# Reshaping a nanobody against Arachis thioredoxin

A tryptophan sits just ahead of the Cys-Gly-Pro-Cys redox motif of Arachis thioredoxin, offering a broad aromatic face to the nanobody (VHH) examined here. All structures and binding outcomes below are computed, not measured.

Target sequence: MCGTAITEINETQFNDTVLKANRSVLVEFVANWCGPCRLISPTMESLTQEYEDRLTVTKVDHDANPRLIEEYKVYELPTLIHFKNGQEVPESRRESAITKVKLKDYVDALLESISIS

Starting nanobody: QVQLVESGGGSVQAGGSLRLSCAASGTISSLYVVGWFRQAPGKEREGVAALWIEYGATYYADSVKGRFTVSLDNAKNTVYLQMNSLKPEDTALYYCAAARTSRAPGSLESLMKYWGQGTQVTVSA

Residues are numbered sequentially along each chain, not by an antibody scheme. The binder's CDR2 lies against the target's W33 to L39, while CDR3 reaches the target's W33, Y75 and E76. Each step edits the template, meaning the best design so far.

## Step 1: S102A + A104V + P105E

In CDR3, S102 hydrogen-bonds to the target's E76, A104 pairs backbones with the target's Y75, and P105 has no steady partner.

With these edits, the binder is predicted to hold the target more firmly, and the variant becomes the template. V104 keeps the backbone bond and adds packing against the target's W33, H62 and L77. That probably outweighs the loss of two polar links to E76, the serine's hydrogen bond and a salt bridge from the binder's R103. A102 now rests against E76, while E105 has no steady contact.

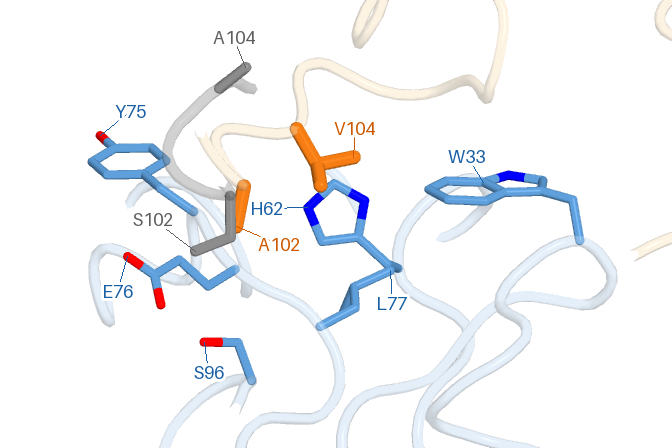
A104V and S102A near the target's W33, H62, Y75, E76 and L77, with old side chains gray, new ones orange and target residues blue. Only one of the repeated predictions is pictured each time, with dashes for its possible hydrogen bonds; the text counts only contacts that most of the models share.

## Step 2: W52E + Y55N + G106Y

In CDR2, W52 covers the target's W33, C34, G35 and P36. Y55 leans on the target's P36 and A97 and hydrogen-bonds to the backbone of S96 and A97. G106 in CDR3 grazes the target's H62 and D63.

Under these edits, the predicted interface becomes far weaker, so the template stays. No reliable binding pose emerges. A charged glutamate is probably a poor cover for the largely nonpolar motif.

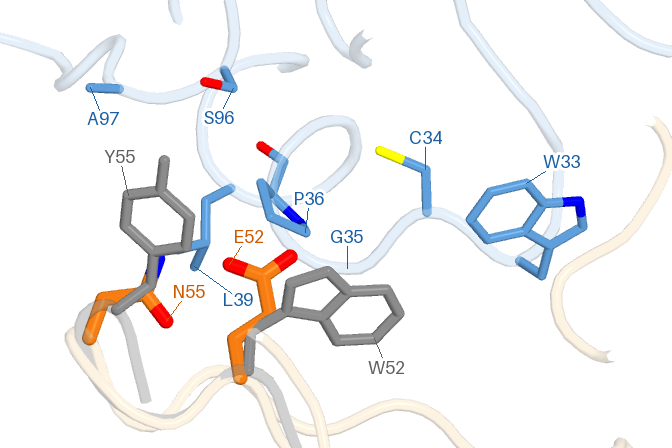
Y55N and W52E, laid onto the template's pose, near the target's W33, P36 and A97.

## Step 3: Y59L + S107D

Y59 in CDR2 rests on the target's W33, and S107 in CDR3 brushes the target's W33 and D63.

Once these edits are made, the binder is expected to bind far more loosely, and they are dropped. L59 touches the target's W33 and R38, but lacks a flat ring. D107 no longer reaches D63, perhaps because the two acids repel.

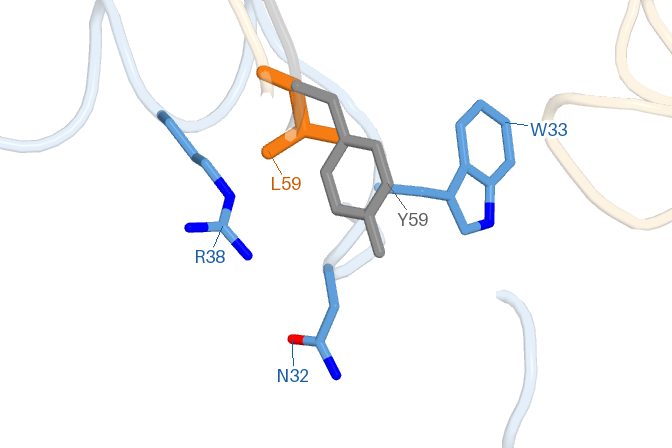
Y59L beside the target's N32, W33 and R38.

## Step 4: W52S + G106K + S107I

W52 spans the target's motif, while G106 and S107 lie lightly against the target's D63.

With this trio, the modelled hold is much less firm, and the template stands. The complex has no dependable pose. Serine would leave most of the tryptophan's footprint bare, though the CDR3 edits may contribute.

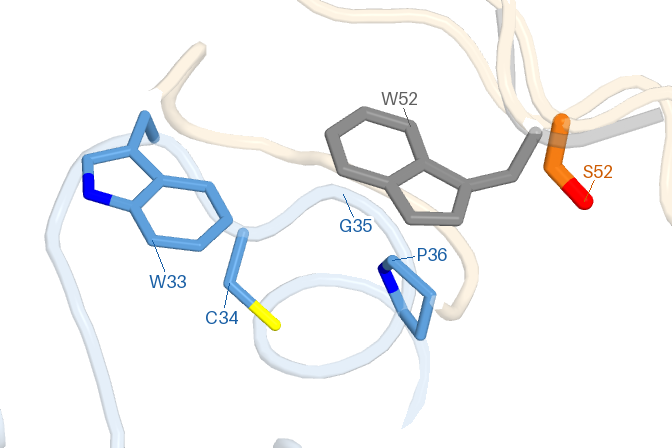
W52S, laid onto the template's pose, facing the target's W33, C34, G35 and P36.

## Step 5: A57L + A102D + S107F

A57 in CDR2 nestles against the target's G35, P36 and L39. A102 touches the target's E76, and S107 skims its W33 and D63.

Under these edits, the computed interface weakens sharply, and none is kept. The binder's placement becomes uncertain. Leucine may crowd a close fit, and aspartate would bring negative charge next to E76.

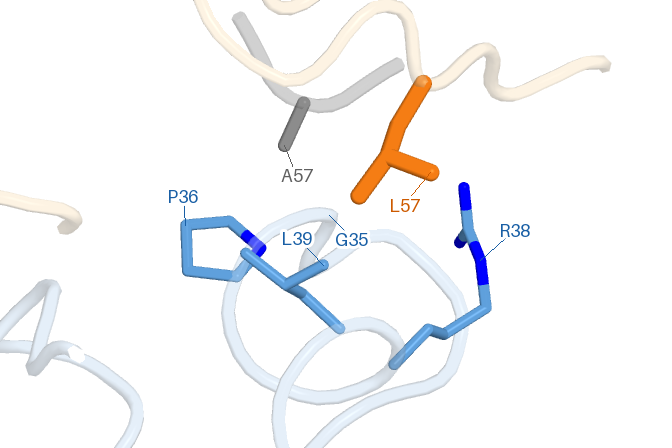
A57L near the target's G35, P36, R38 and L39.

## Step 6: Y55V + G106T

Y55 contacts the target's P36, S96 and A97, while G106 only just reaches the target's H62 and D63.

Once this pair is in place, predicted binding tightens, giving a new template. V55 gives up the hydrogen bonds and settles against the target's L39, A97 and T99. The binder's Y32, in CDR1, now packs against A97 and bonds to its backbone, so the smaller valine may have made room for it. T106 remains peripheral.

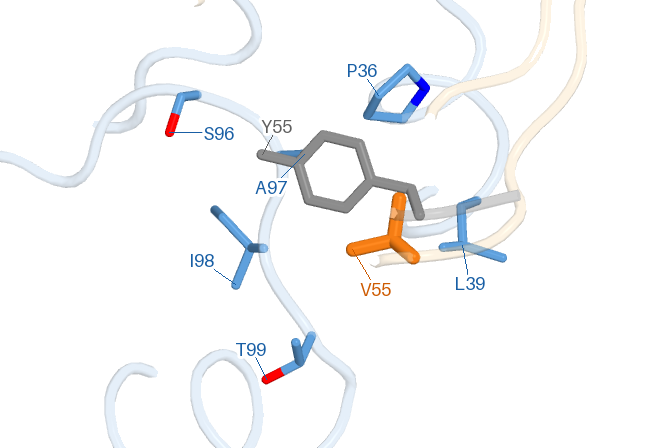
Y55V among the target's P36, L39, A97 and T99.

## Step 7: E105L + L108T + L111F

In CDR3, E105 grazes the target's H62. L108 lies against the target's W33, which L111 touches only faintly.

With these edits, the binder is predicted to hold far less firmly, so the template is retained. T108 and F111 both pack against W33, and L105 still grazes H62. These contacts do not explain the drop.

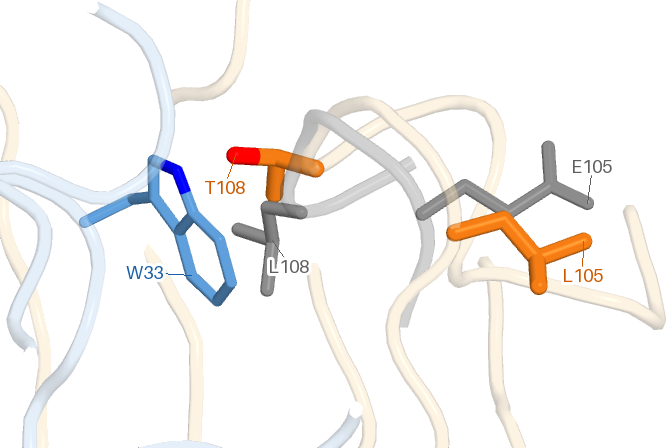
L108T and E105L, shown with the target's W33.

## Step 8: V33A + Y59H + S107R

The binder's V33, in CDR1, has no steady target contact. Y59 rests on the target's N32 and W33, and S107 brushes the target's W33 and D63.

Under these edits, the modelled interface becomes stronger, and this variant takes over as template. H59 keeps a ring against W33 and adds a hydrogen bond to the target's R38. R107 forms a backbone hydrogen bond to D63, while the binder's A33 makes no steady contact. The new bonds may help, but no edit can be credited alone.

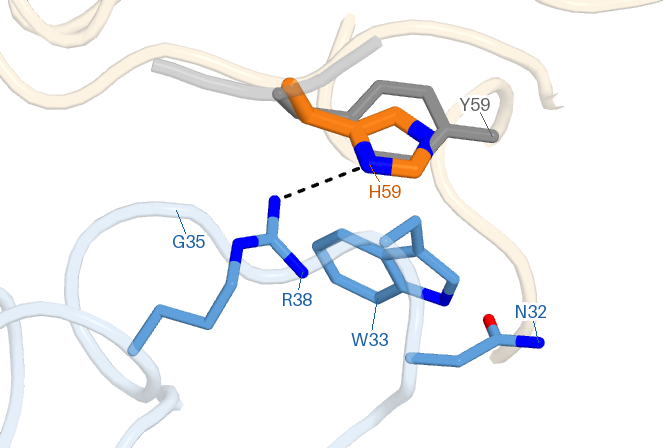
Y59H beside the target's N32, W33, G35 and R38.

## Step 9: W52S + H59L + L108N

W52, H59 and L108 all press on the target's W33, and H59 also bonds to its R38.

Once these edits are introduced, binding is expected to loosen greatly, and the template remains. No trustworthy pose is found, plausibly because three supports around the target's tryptophan change together.

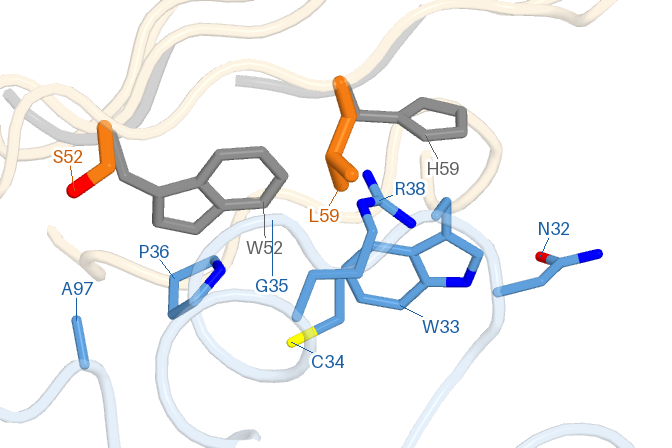
H59L and W52S, laid onto the template's pose, around the target's W33, P36 and R38.

## Step 10: T58L + H59F + R107Y

T58 in CDR2 makes a backbone hydrogen bond to the target's R38. H59 contacts the target's W33 and R38, and R107 bonds through backbone to the target's D63.

With these edits, the predicted hold is about as firm, and the template is unchanged. Both bonds to R38 disappear, as does V104's contact with the target's L77. However, F59 keeps a ring on W33, Y107 preserves the backbone bond, and both Y107 and T106 pack against D63. Gains and losses may cancel.

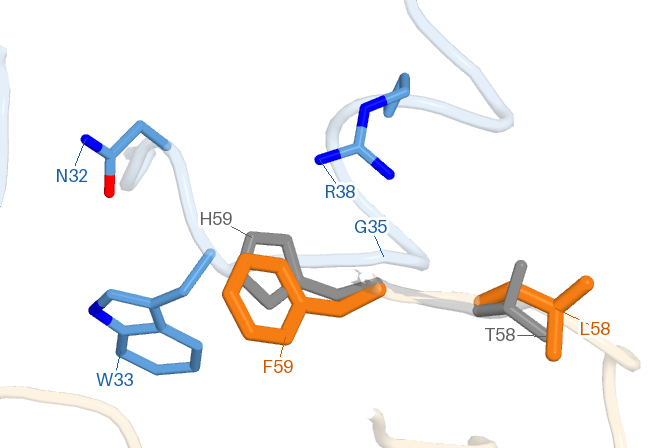
H59F and T58L near the target's W33, G35 and R38.

## Step 11: T58E + H59I

T58 and H59 each bond to the target's R38, with H59 also lying on its W33.

Under this pair, the computed interface becomes much weaker, and the edits are discarded. I59 still touches W33, but E58 finds no steady partner, and the binder's framework K65 comes near the like-charged R38. CDR3 also loses its backbone bonds to the target's H62 and D63. Since step 10 tolerates losing the R38 bonds, the missing ring or these wider changes are likelier causes.

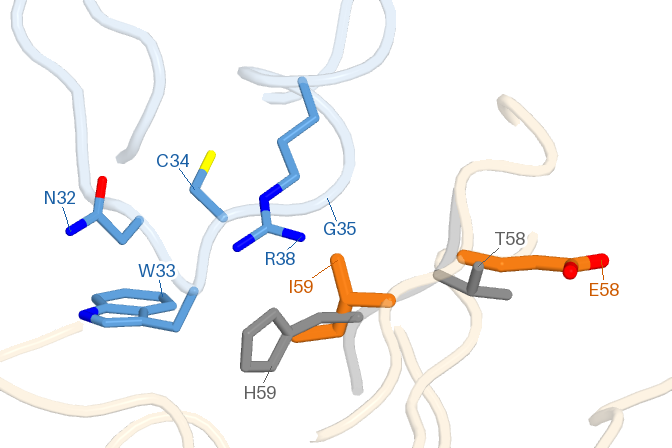
H59I and T58E near the target's W33, G35 and R38.

## Step 12: W52Y + V55F

W52 covers the target's W33 through P36, and V55 fits against the target's L39, A97 and T99.

Once both are replaced, the binder is predicted to bind much more loosely, so the template stays. No convincing pose forms. Tyrosine may cover the motif incompletely, and phenylalanine restores the bulk removed in step 6.

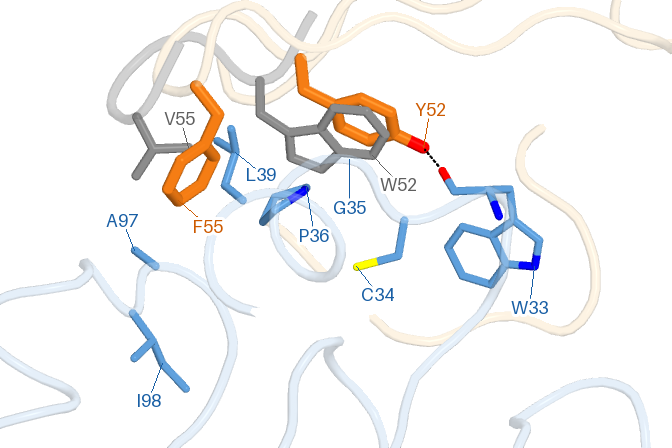
V55F and W52Y, laid onto the template's pose, near the target's W33, P36, L39 and A97.

## Step 13: Y32I + R103K + T106P

The binder's Y32 packs and hydrogen-bonds at the target's A97. R103 lies against the target's Y75, and T106 skims its H62 and D63.

With these edits, the expected hold is far less firm, and none carries forward. The pose is unresolved. Isoleucine cannot replace tyrosine's hydrogen bond, and proline may distort CDR3.

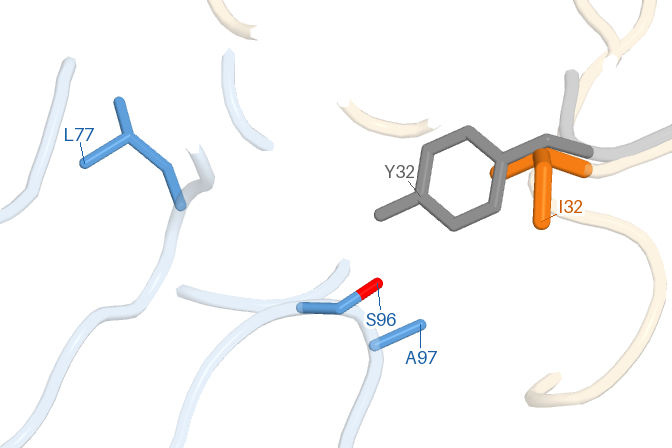
Y32I near the target's L77, S96 and A97.

## Step 14: A57Q + A102K

A57 sits against the target's G35 and P36, and A102 against the target's E76.

Under these edits, the predicted interface weakens greatly, leaving the template in place. K102 stays on E76 and bonds to the target's S96, while Q57 touches the target's G35 and L39. Yet both Y32 and V55 of the binder lose the target's A97, suggesting that the longer side chains push useful neighbours away.

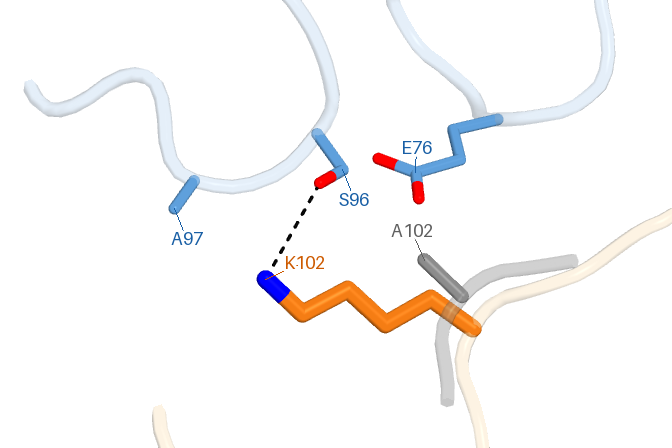
A102K beside the target's E76, S96 and A97.

## Step 15: Y32W + H59W + R103Y

The binder's Y32 bonds to the target's A97, H59 contacts the target's W33 and R38, and R103 rests on the target's Y75.

Once these edits are made, modelled binding is looser, and the template is kept. The binder's W32 packs against the target's S96 and A97 without the hydrogen bond. W59 stays on W33 and bonds to the target's N32 backbone, and Y103 stays on Y75. The bonds to the target's R38 vanish, along with E105's backbone bond to its H62, so the larger rings may shift the fit.

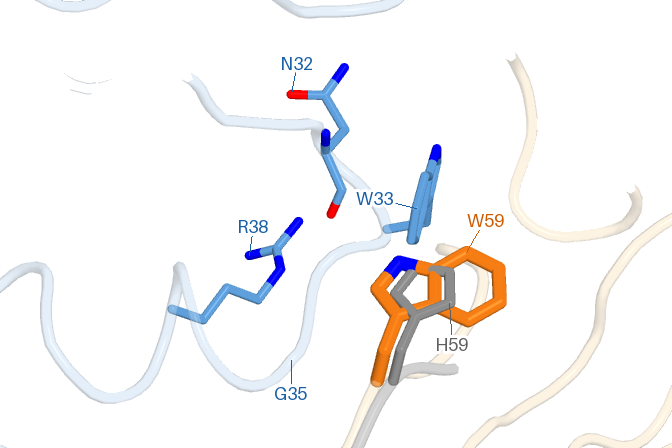
H59W beside the target's N32, W33, G35 and R38.

## Step 16: Y32L + W52F

The binder's Y32 engages the target's A97, while W52 lies across the target's motif.

With this pair, the binder is predicted to hold far less firmly, and the template stands. No reliable pose remains. Leucine lacks tyrosine's hydroxyl, and phenylalanine probably offers too little surface to replace tryptophan.

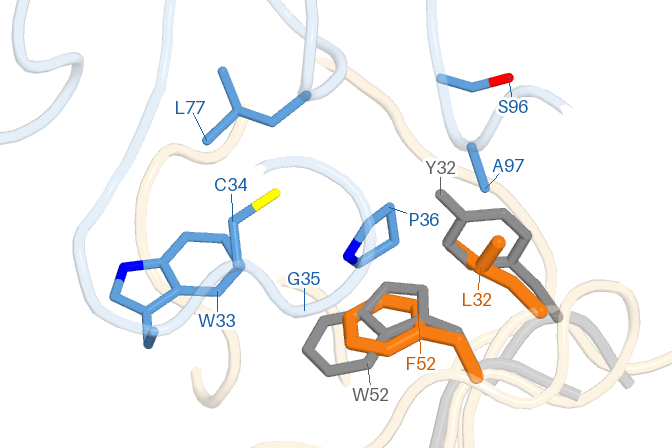
W52F and Y32L, laid onto the template's pose, near the target's W33, P36 and A97.

## What this target wants

The best design is the template from step 8, carrying V33A + Y55V + Y59H + S102A + A104V + P105E + G106T + S107R. Its interface is modelled with confidence, and it is predicted to bind far better than the starting nanobody.

Final nanobody: QVQLVESGGGSVQAGGSLRLSCAASGTISSLYAVGWFRQAPGKEREGVAALWIEVGATHYADSVKGRFTVSLDNAKNTVYLQMNSLKPEDTALYYCAAARTARVETRLESLMKYWGQGTQVTVSA

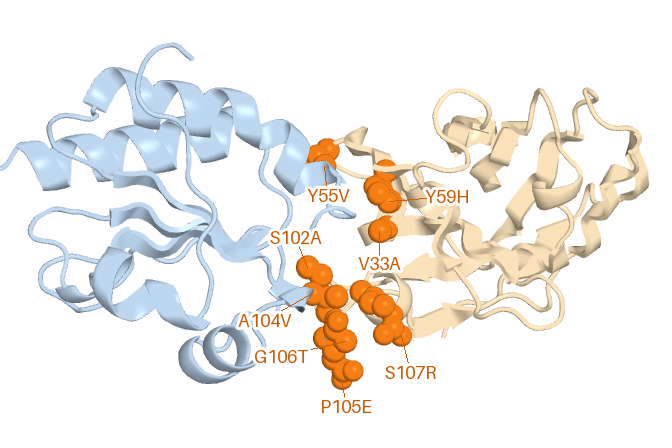
The final complex, with the target pale blue, the binder pale orange and side chains that differ from the start as orange spheres.

The predictions favor surrounding the target's W33 with the binder's W52, V104, L108 and a modest ring at 59, either histidine or perhaps phenylalanine. Every variant lacking W52 loses a reliable pose. Around the target's L39 and A97, they favor compact valine at binder position 55, alongside Y32 and its hydrogen bond. Alanine suits binder positions 57 and 102, and backbone bonds tie the binder's V104, E105 and R107 to the target's Y75, H62 and D63.

The predictions argue against replacing W52 or Y32, putting leucine or isoleucine at 59, enlarging 57 or 102, shortening L108 to a polar residue, and placing acids beside the target's D63 or E76. Because every step combines edits, each of these preferences remains an inference.